# Nanobody mutations against a DUF4286 domain-containing protein

The target is a DUF4286 domain-containing protein from Flavobacteriales, or possibly one domain of it: MKYGQIFSYRLEFNSKEEYMEKWVKPYAEPIAKVSGLISKVWMSNHEDLYSSFYLWETKEDLDNFMNSPIVAELAQLPFVKDLNIVSIPVVNEASEITRGI

The starting binder is a nanobody (VHH): QVQLVESGGGSVQAGGSLRLSCAASGNASDIYQYGWFRQAPGKEREGVAALIRGLGITYYADSVKGRFTVSLDNAKNTVYLQMNSLKPEDTALYYCAAVFSINLGRTLEPSAYDYWGQGTQVTVSA

Predicted starting complex, target first:
């Protein structure tokens, strides 16, 4: 069963340059290589709204990511605040109609 | 639907130890944040400890740091609270709580949790 996952947080910097340098550059390539990740959409207004949507092949893949050194490290970075993570099964039938899967 | 059942409460003399268990059933694999709470007579329910499944992060109230340890057995969907060096002030009804989301800013707030057990009594005599 596919799972969707949403990370929402604050970053203690407010520029696209710092976002790309301190957040995207260190983590995007390692995350892209995680087994079972179908896609990740990075979302930010580069001020006060930061979020990401992950689409996972299985719950096990999602749980393996949650146990990984990647997540352990990023959750404790000093500039990452108020991290909220929600993991939800995908509703396949509806998501296929709207091309989300 | 999640059901939480606490066990392991009882009476012990000050300085003693107890281990509380909380068995989760139903959609327990969707639980990512567990909390232990307690309520003494005439007082509000207060957060004691919390555990984030996957991240390996735990949180403790200042009053229990160094004495209590929360842990999770994923295979059994059971969270534990090991309580050492117990004091009469630890006397309370202890509750297990669970929620599907992770909220790192609200781990010891009762309002962050959706599912609750019935509680298990811990009594510590001087």
């Amino acid at each position: 069963m596919k799972y969707g996952q949403i990370f929402s947080y604050r970053l203690e910097f407010n520029s696209k340059e710092e976002y790309m340098e301190k957040w995207v550059k260190p983590y995007a390539e390692p995350i892209a290589k995680v087994s079972g990740l179908i896609s990740k959409v990075w979302m930010s207004n580069h001020e006060d709204l930061y979020s990401s949507f992950y689409l996972w092949e299985t719950k096990e893949d999602l749980d393996n990511f949650m146990n990984s050194p990647i997540v352990a490290e990023l959750a404790q970075l000093p500039f990452v605040k108020d991290l909220n993570i929600v993991s939800i099964p995908v509703v396949n039938e509806a998501s296929e109609i709207t091309r989300g899967i | 639907q999640v059901q939480l059942v606490e066990s392991g409460g009882g009476s012990v003399q000050a300085g003693g130890s107890l281990r509380l268990s909380c068995a989760a059933s139903g959609n327990a694999s969707d639980i990512y944040q567990y909390g232990w709470f307690r309520q003494a007579p005439g007082k509000e329910r207060e957060g004691v400890a919390a555990l984030i499944r996957g991240l390996g992060i735990t949180y403790y109230a200042d009053s229990v740091k160094g004495r209590f340890t929360v842990s999770l057995d994923n295979a059994k969907n059971t969270v534990y609270l090991q309580m050492n060096s117990l004091k009469p002030e630890d006397t309370a009804l202890y509750y297990c709580a669970a929620v599907f989301s992770i909220n790192l800013g609200r781990t010891l707030e009762p309002s962050a949790y959706d599912y609750w057990g019935q509680g298990t009594q811990v009594t510590v005599s001087a």

The target site has a helical part (K59, L62, D63, M66, N67, V71, A72, A75 and Q76), a strand part (Y3 and N84 to S87) and the loop residues D82 and L83. Numbering runs sequentially along each chain and follows no antibody scheme.

Initially, the nanobody's CDR1 loop hydrogen bonds to target K59 and D63, and CDR2 rests against target M66, V71 and Q76. In CDR3, I102 and L104 pair backbone to backbone with target I85 and L83. All structures and outcomes here are model predictions, plausible but untested by experiment.

## Y32W, S101Y, I102L and L104S

Together, Y32W, S101Y, I102L and L104S are expected to hurt, so the starting design stays. They replace the tyrosine bonded to target K59 and D63 and rework the CDR3 stretch beside target L83 to V86. The candidate cannot be placed reliably on the target, and no single mutation can be blamed.

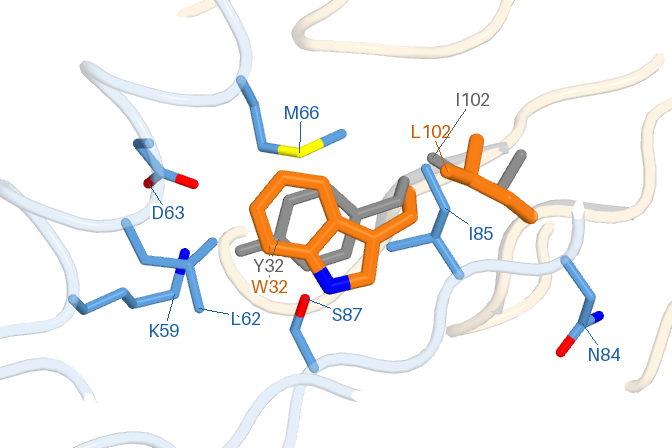
I102L and Y32W are overlaid on the earlier pose near target K59, D63 and I85, with old side chains gray, new ones orange and target residues blue. Each close-up shows one of several predicted models, with close polar atoms joined by dashes; the text goes by what most predictions agree on, which may be fewer bonds.

## Y32W

Y32W alone is a predicted gain and is carried forward. Tryptophan gives up the tyrosine's hydrogen bonds to target K59 and D63 and lies against target D63 and M66, while nanobody L55 loses contact with that methionine. Burying the larger ring probably outweighs the lost bonds. The previous loss therefore seems to involve the CDR3 mutations.

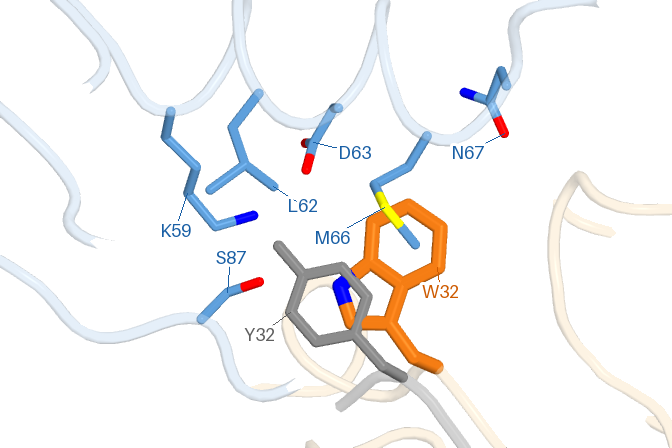
Y32W is shown among target K59, L62, D63 and M66.

## S29E, W32I, I57N and L104M

The combination of S29E, W32I, I57N and L104M brings a large predicted loss and is dropped. It removes the new tryptophan and changes the side chains that meet target Q76 and L83. Disturbing several packing contacts at once is a plausible cause, but there is no dependable bound structure to check.

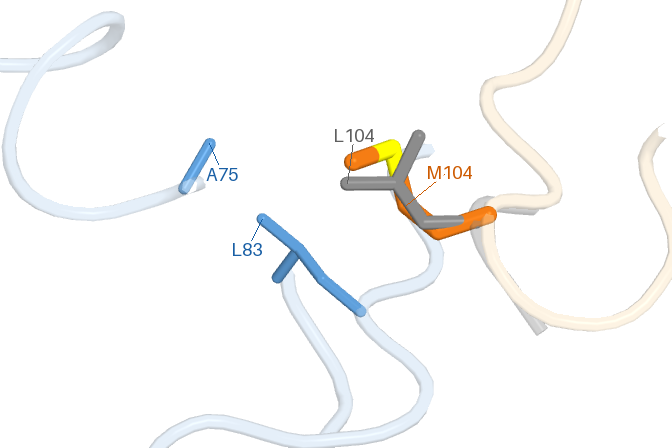
L104M is superimposed on the earlier pose beside target A75 and L83.

## L104I

L104I is expected to hurt, and leucine stays. Isoleucine keeps the backbone bond and packing with target L83 and adds contact with target A75, while nanobody N103 gains a hydrogen bond to target N84. Nanobody R53 also comes near the similarly charged target K59, which may offset those additions, but the contacts do not clearly explain the loss.

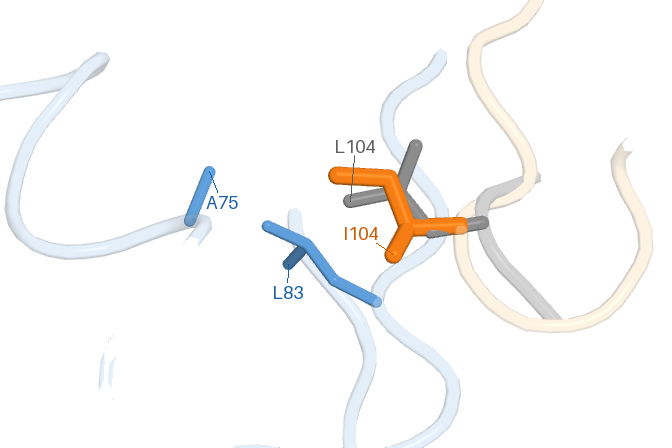
L104I appears with target A75 and L83.

## N103L and L104Y

Pairing N103L with L104Y is expected to hurt badly, so neither is kept. In the best design so far, N103 only grazes target L83 and N84, whereas L104 sits firmly against target L83. Tyrosine may be too bulky there, although the candidate's placement is uncertain and the two effects cannot be separated.

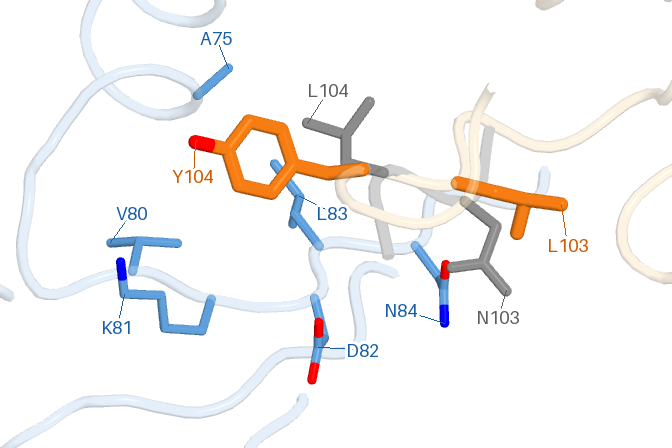
L104Y and N103L are drawn near target A75, D82, L83 and N84.

## L104R

L104R alone gives a large predicted loss and is discarded. A long, charged side chain replaces the leucine lying against target L83, and no convincing binding arrangement remains. The hydrophobic surroundings probably offer arginine little compensation for leaving water.

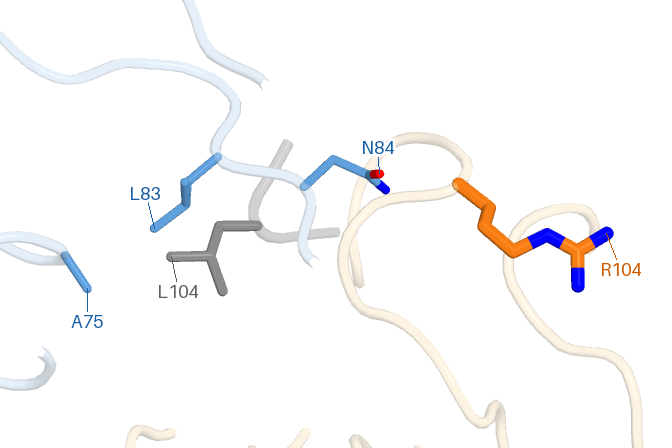
L104R is laid onto the earlier pose near target A75, L83 and N84.

## S29E, W32T, L55M and N103M

With S29E, W32T, L55M and N103M, the predicted loss is large, and the Y32W design remains the best so far. Threonine is unlikely to cover target D63 and M66 as tryptophan does, and the leucine touching target V71 changes too. Without a reliable complex, each mutation's share is unknown.

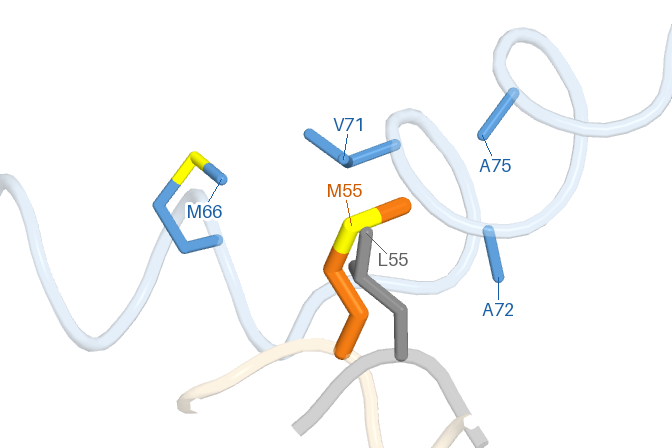
L55M is shown with target M66, V71, A72 and A75.

## L55P and S101V

L55P and S101V together are expected to help greatly, and both join Y32W in the best design so far. Where leucine meets only target V71, proline meets target M66, V71 and A72. In CDR3, valine turns serine's glancing contact with target V86 into packing.

Elsewhere, nanobody S29 gains a hydrogen bond to target K59, and W32 reaches target L62. Compact nonpolar side chains appear to suit both parts of the site, though neither mutation is tested alone.

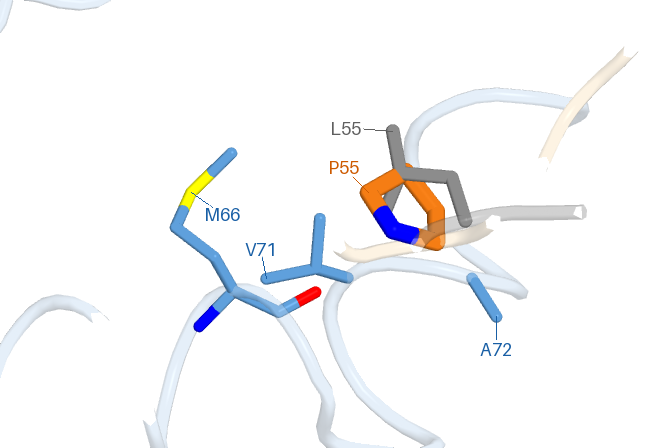
L55P is drawn beside target M66, V71 and A72.

## R53K

R53K is a predicted loss, so arginine is retained. In the best design so far, this CDR2 residue forms a salt bridge with target D63, but lysine makes no lasting contact. Nanobody S29 and D30 also lose their hydrogen bond and salt bridge, respectively, to target K59. Since the charge is unchanged, arginine's reach and forked tip may be what matters.

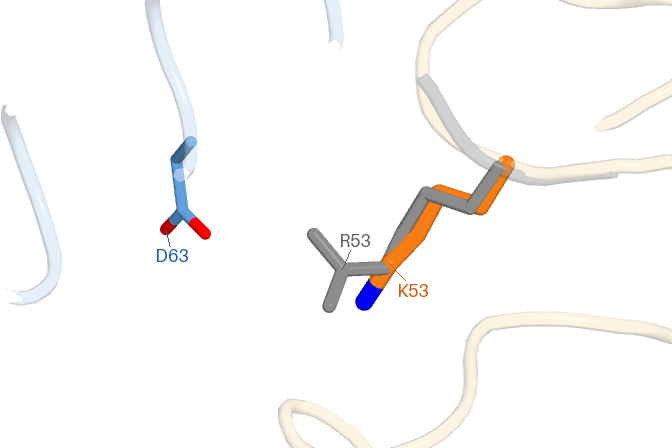
R53K appears with target D63.

## G105R

G105R is expected to make little difference and is not adopted at this step. Glycine only brushes target D82, while arginine rests against it without forming a salt bridge. An added contact, even between opposite charges, need not improve predicted binding.

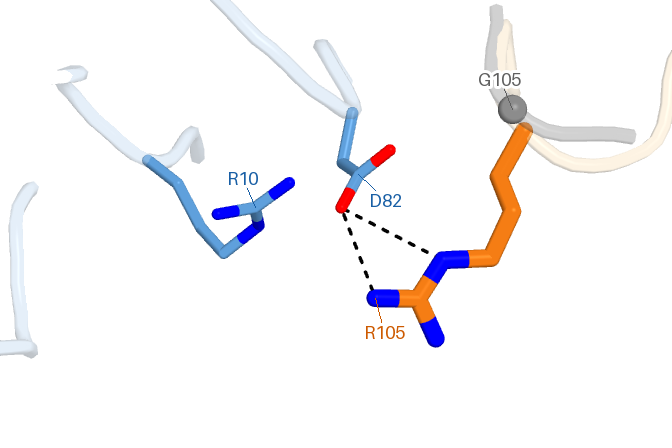
G105R is shown near target R10 and D82.

## I57S

I57S is expected to hurt considerably and is set aside. Isoleucine packs against target Q76, whereas serine merely skims target A75, and nanobody P55 loses its contact with target A72. A sizeable nonpolar side chain here probably helps seat CDR2 on the helical surface.

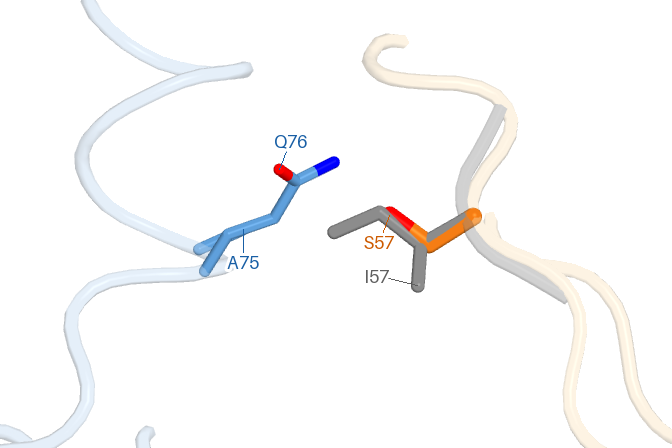
I57S is drawn with target A75 and Q76.

## S29N, D30Y, V101I and N103D

Combining S29N, D30Y, V101I and N103D yields a predicted loss, and none is kept. The hydrogen bond from S29 and the salt bridge from D30 to target K59 disappear, with Y30 touching target P89 instead. Nanobody W32 loses contact with target D63, and R53 approaches the positive target K59. Positions 101 and 103 keep much the same contacts, so CDR1 is the likelier source of the loss.

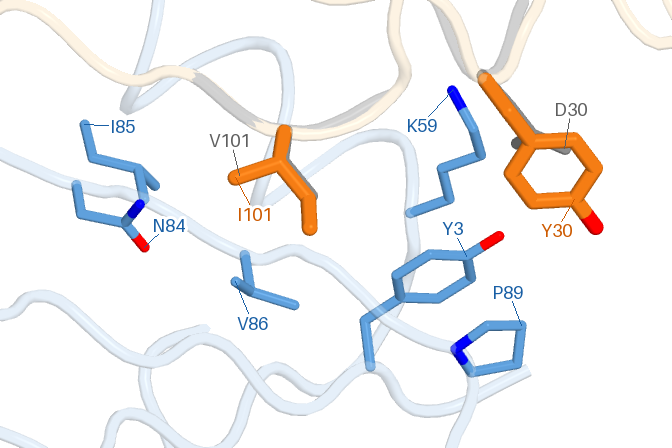
V101I and D30Y are shown with target K59, V86 and P89.

## G54I, I57L, V99A and G105R

The set G54I, I57L, V99A and G105R is expected to help, and all four enter the best design so far. Glycine 54 hardly reaches the target, but isoleucine lies against target M66, V71 and A75. L57 keeps contact with target Q76 and adds A75. R105 meets target D82, and position 99 has no stable contact before or after.

Nanobody P55 exchanges target V71 for N67, while the S29 hydrogen bond and D30 salt bridge to target K59 are lost. Because G105R alone changes little, fuller hydrophobic packing by CDR2 is a reasonable explanation, though no candidate isolates it.

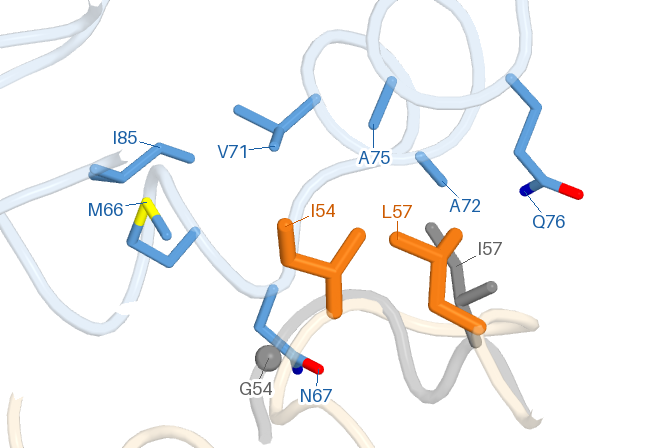
G54I and I57L appear among target M66, V71, A75 and Q76.

## L104M

On its own, L104M is a predicted loss and is not retained. Methionine preserves both the backbone bond and the packing with target L83, but nanobody L57 loses contact with target A75. Isoleucine also falls short here, which suggests that leucine's shape matters beyond its hydrophobicity.

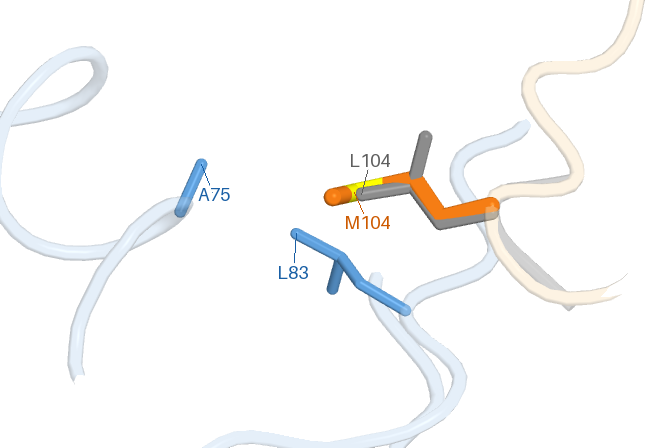
L104M is drawn beside target A75 and L83.

## I102W and N103Y

I102W with N103Y is expected to hurt severely, and the pair is dropped. I102 normally packs against target I85 and makes backbone hydrogen bonds with target N84 and I85, while N103 is only lightly engaged. Two large rings may obstruct this close pairing, but the model offers no trustworthy complex to confirm it.

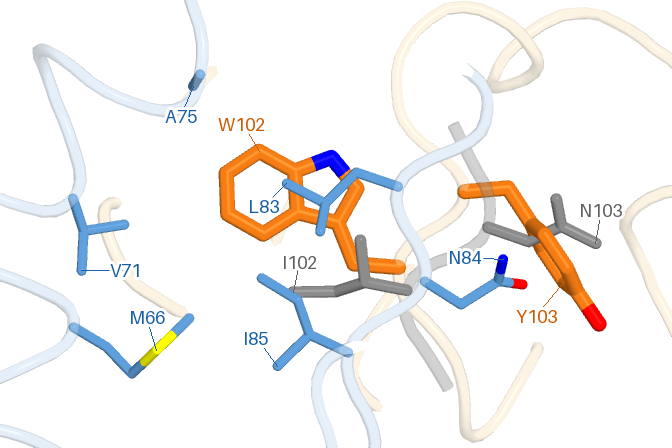
I102W and N103Y are shown near target M66, L83, N84 and I85.

## P55D and G56D

P55D and G56D produce a large predicted loss and are left out. Of proline's contacts with target N67 and A72, aspartate keeps only the latter. Position 56 loses its faint contact with target Q76, and nanobody L57 no longer packs against target A75. Adjacent negative charges probably suit this largely nonpolar patch poorly, and replacing proline and glycine may also reshape the loop.

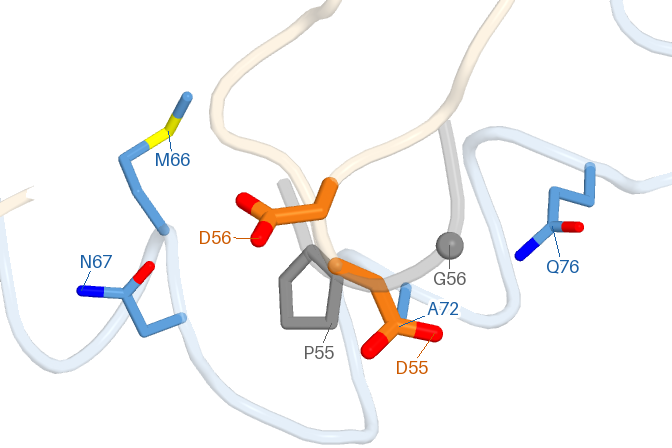
P55D and G56D appear with target M66, N67, A72 and Q76.

## The final design and what the target wants

The best design overall carries Y32W, G54I, L55P, I57L, V99A, S101V and G105R. It is a large predicted gain over the start, with a confidently modelled interface.

Its sequence is: QVQLVESGGGSVQAGGSLRLSCAASGNASDIWQYGWFRQAPGKEREGVAALIRIPGLTYYADSVKGRFTVSLDNAKNTVYLQMNSLKPEDTALYYCAAAFVINLRRTLEPSAYDYWGQGTQVTVSA

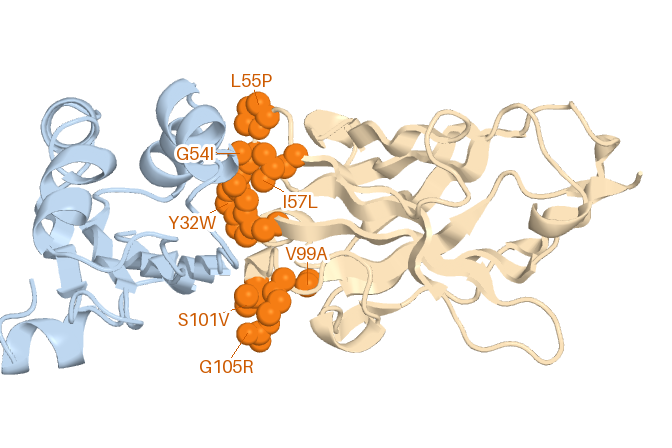
The whole final complex shows the target in pale blue and the nanobody in pale orange, with side chains that differ from the start as orange spheres.

On the helical part of the site, the predictions favor broad nonpolar coverage. Tryptophan at nanobody position 32 covers target L62, D63 and M66, while I54, P55 and a sizeable aliphatic residue at 57 cover the surface from target M66 to Q76. Arginine is preferred to lysine at 53, and S29 contributes a backbone hydrogen bond to target K59 in the final complex.

Along target L83 to V86, the predictions favor CDR3 backbone pairing supported by moderately sized aliphatic side chains: valine at 101, isoleucine at 102 and specifically leucine at 104. They argue against serine at 57 and against arginine, or even isoleucine or methionine, at 104. On the evidence of paired mutations, they also disfavor large aromatics at 102 and 103 and acidic residues at 55 and 56.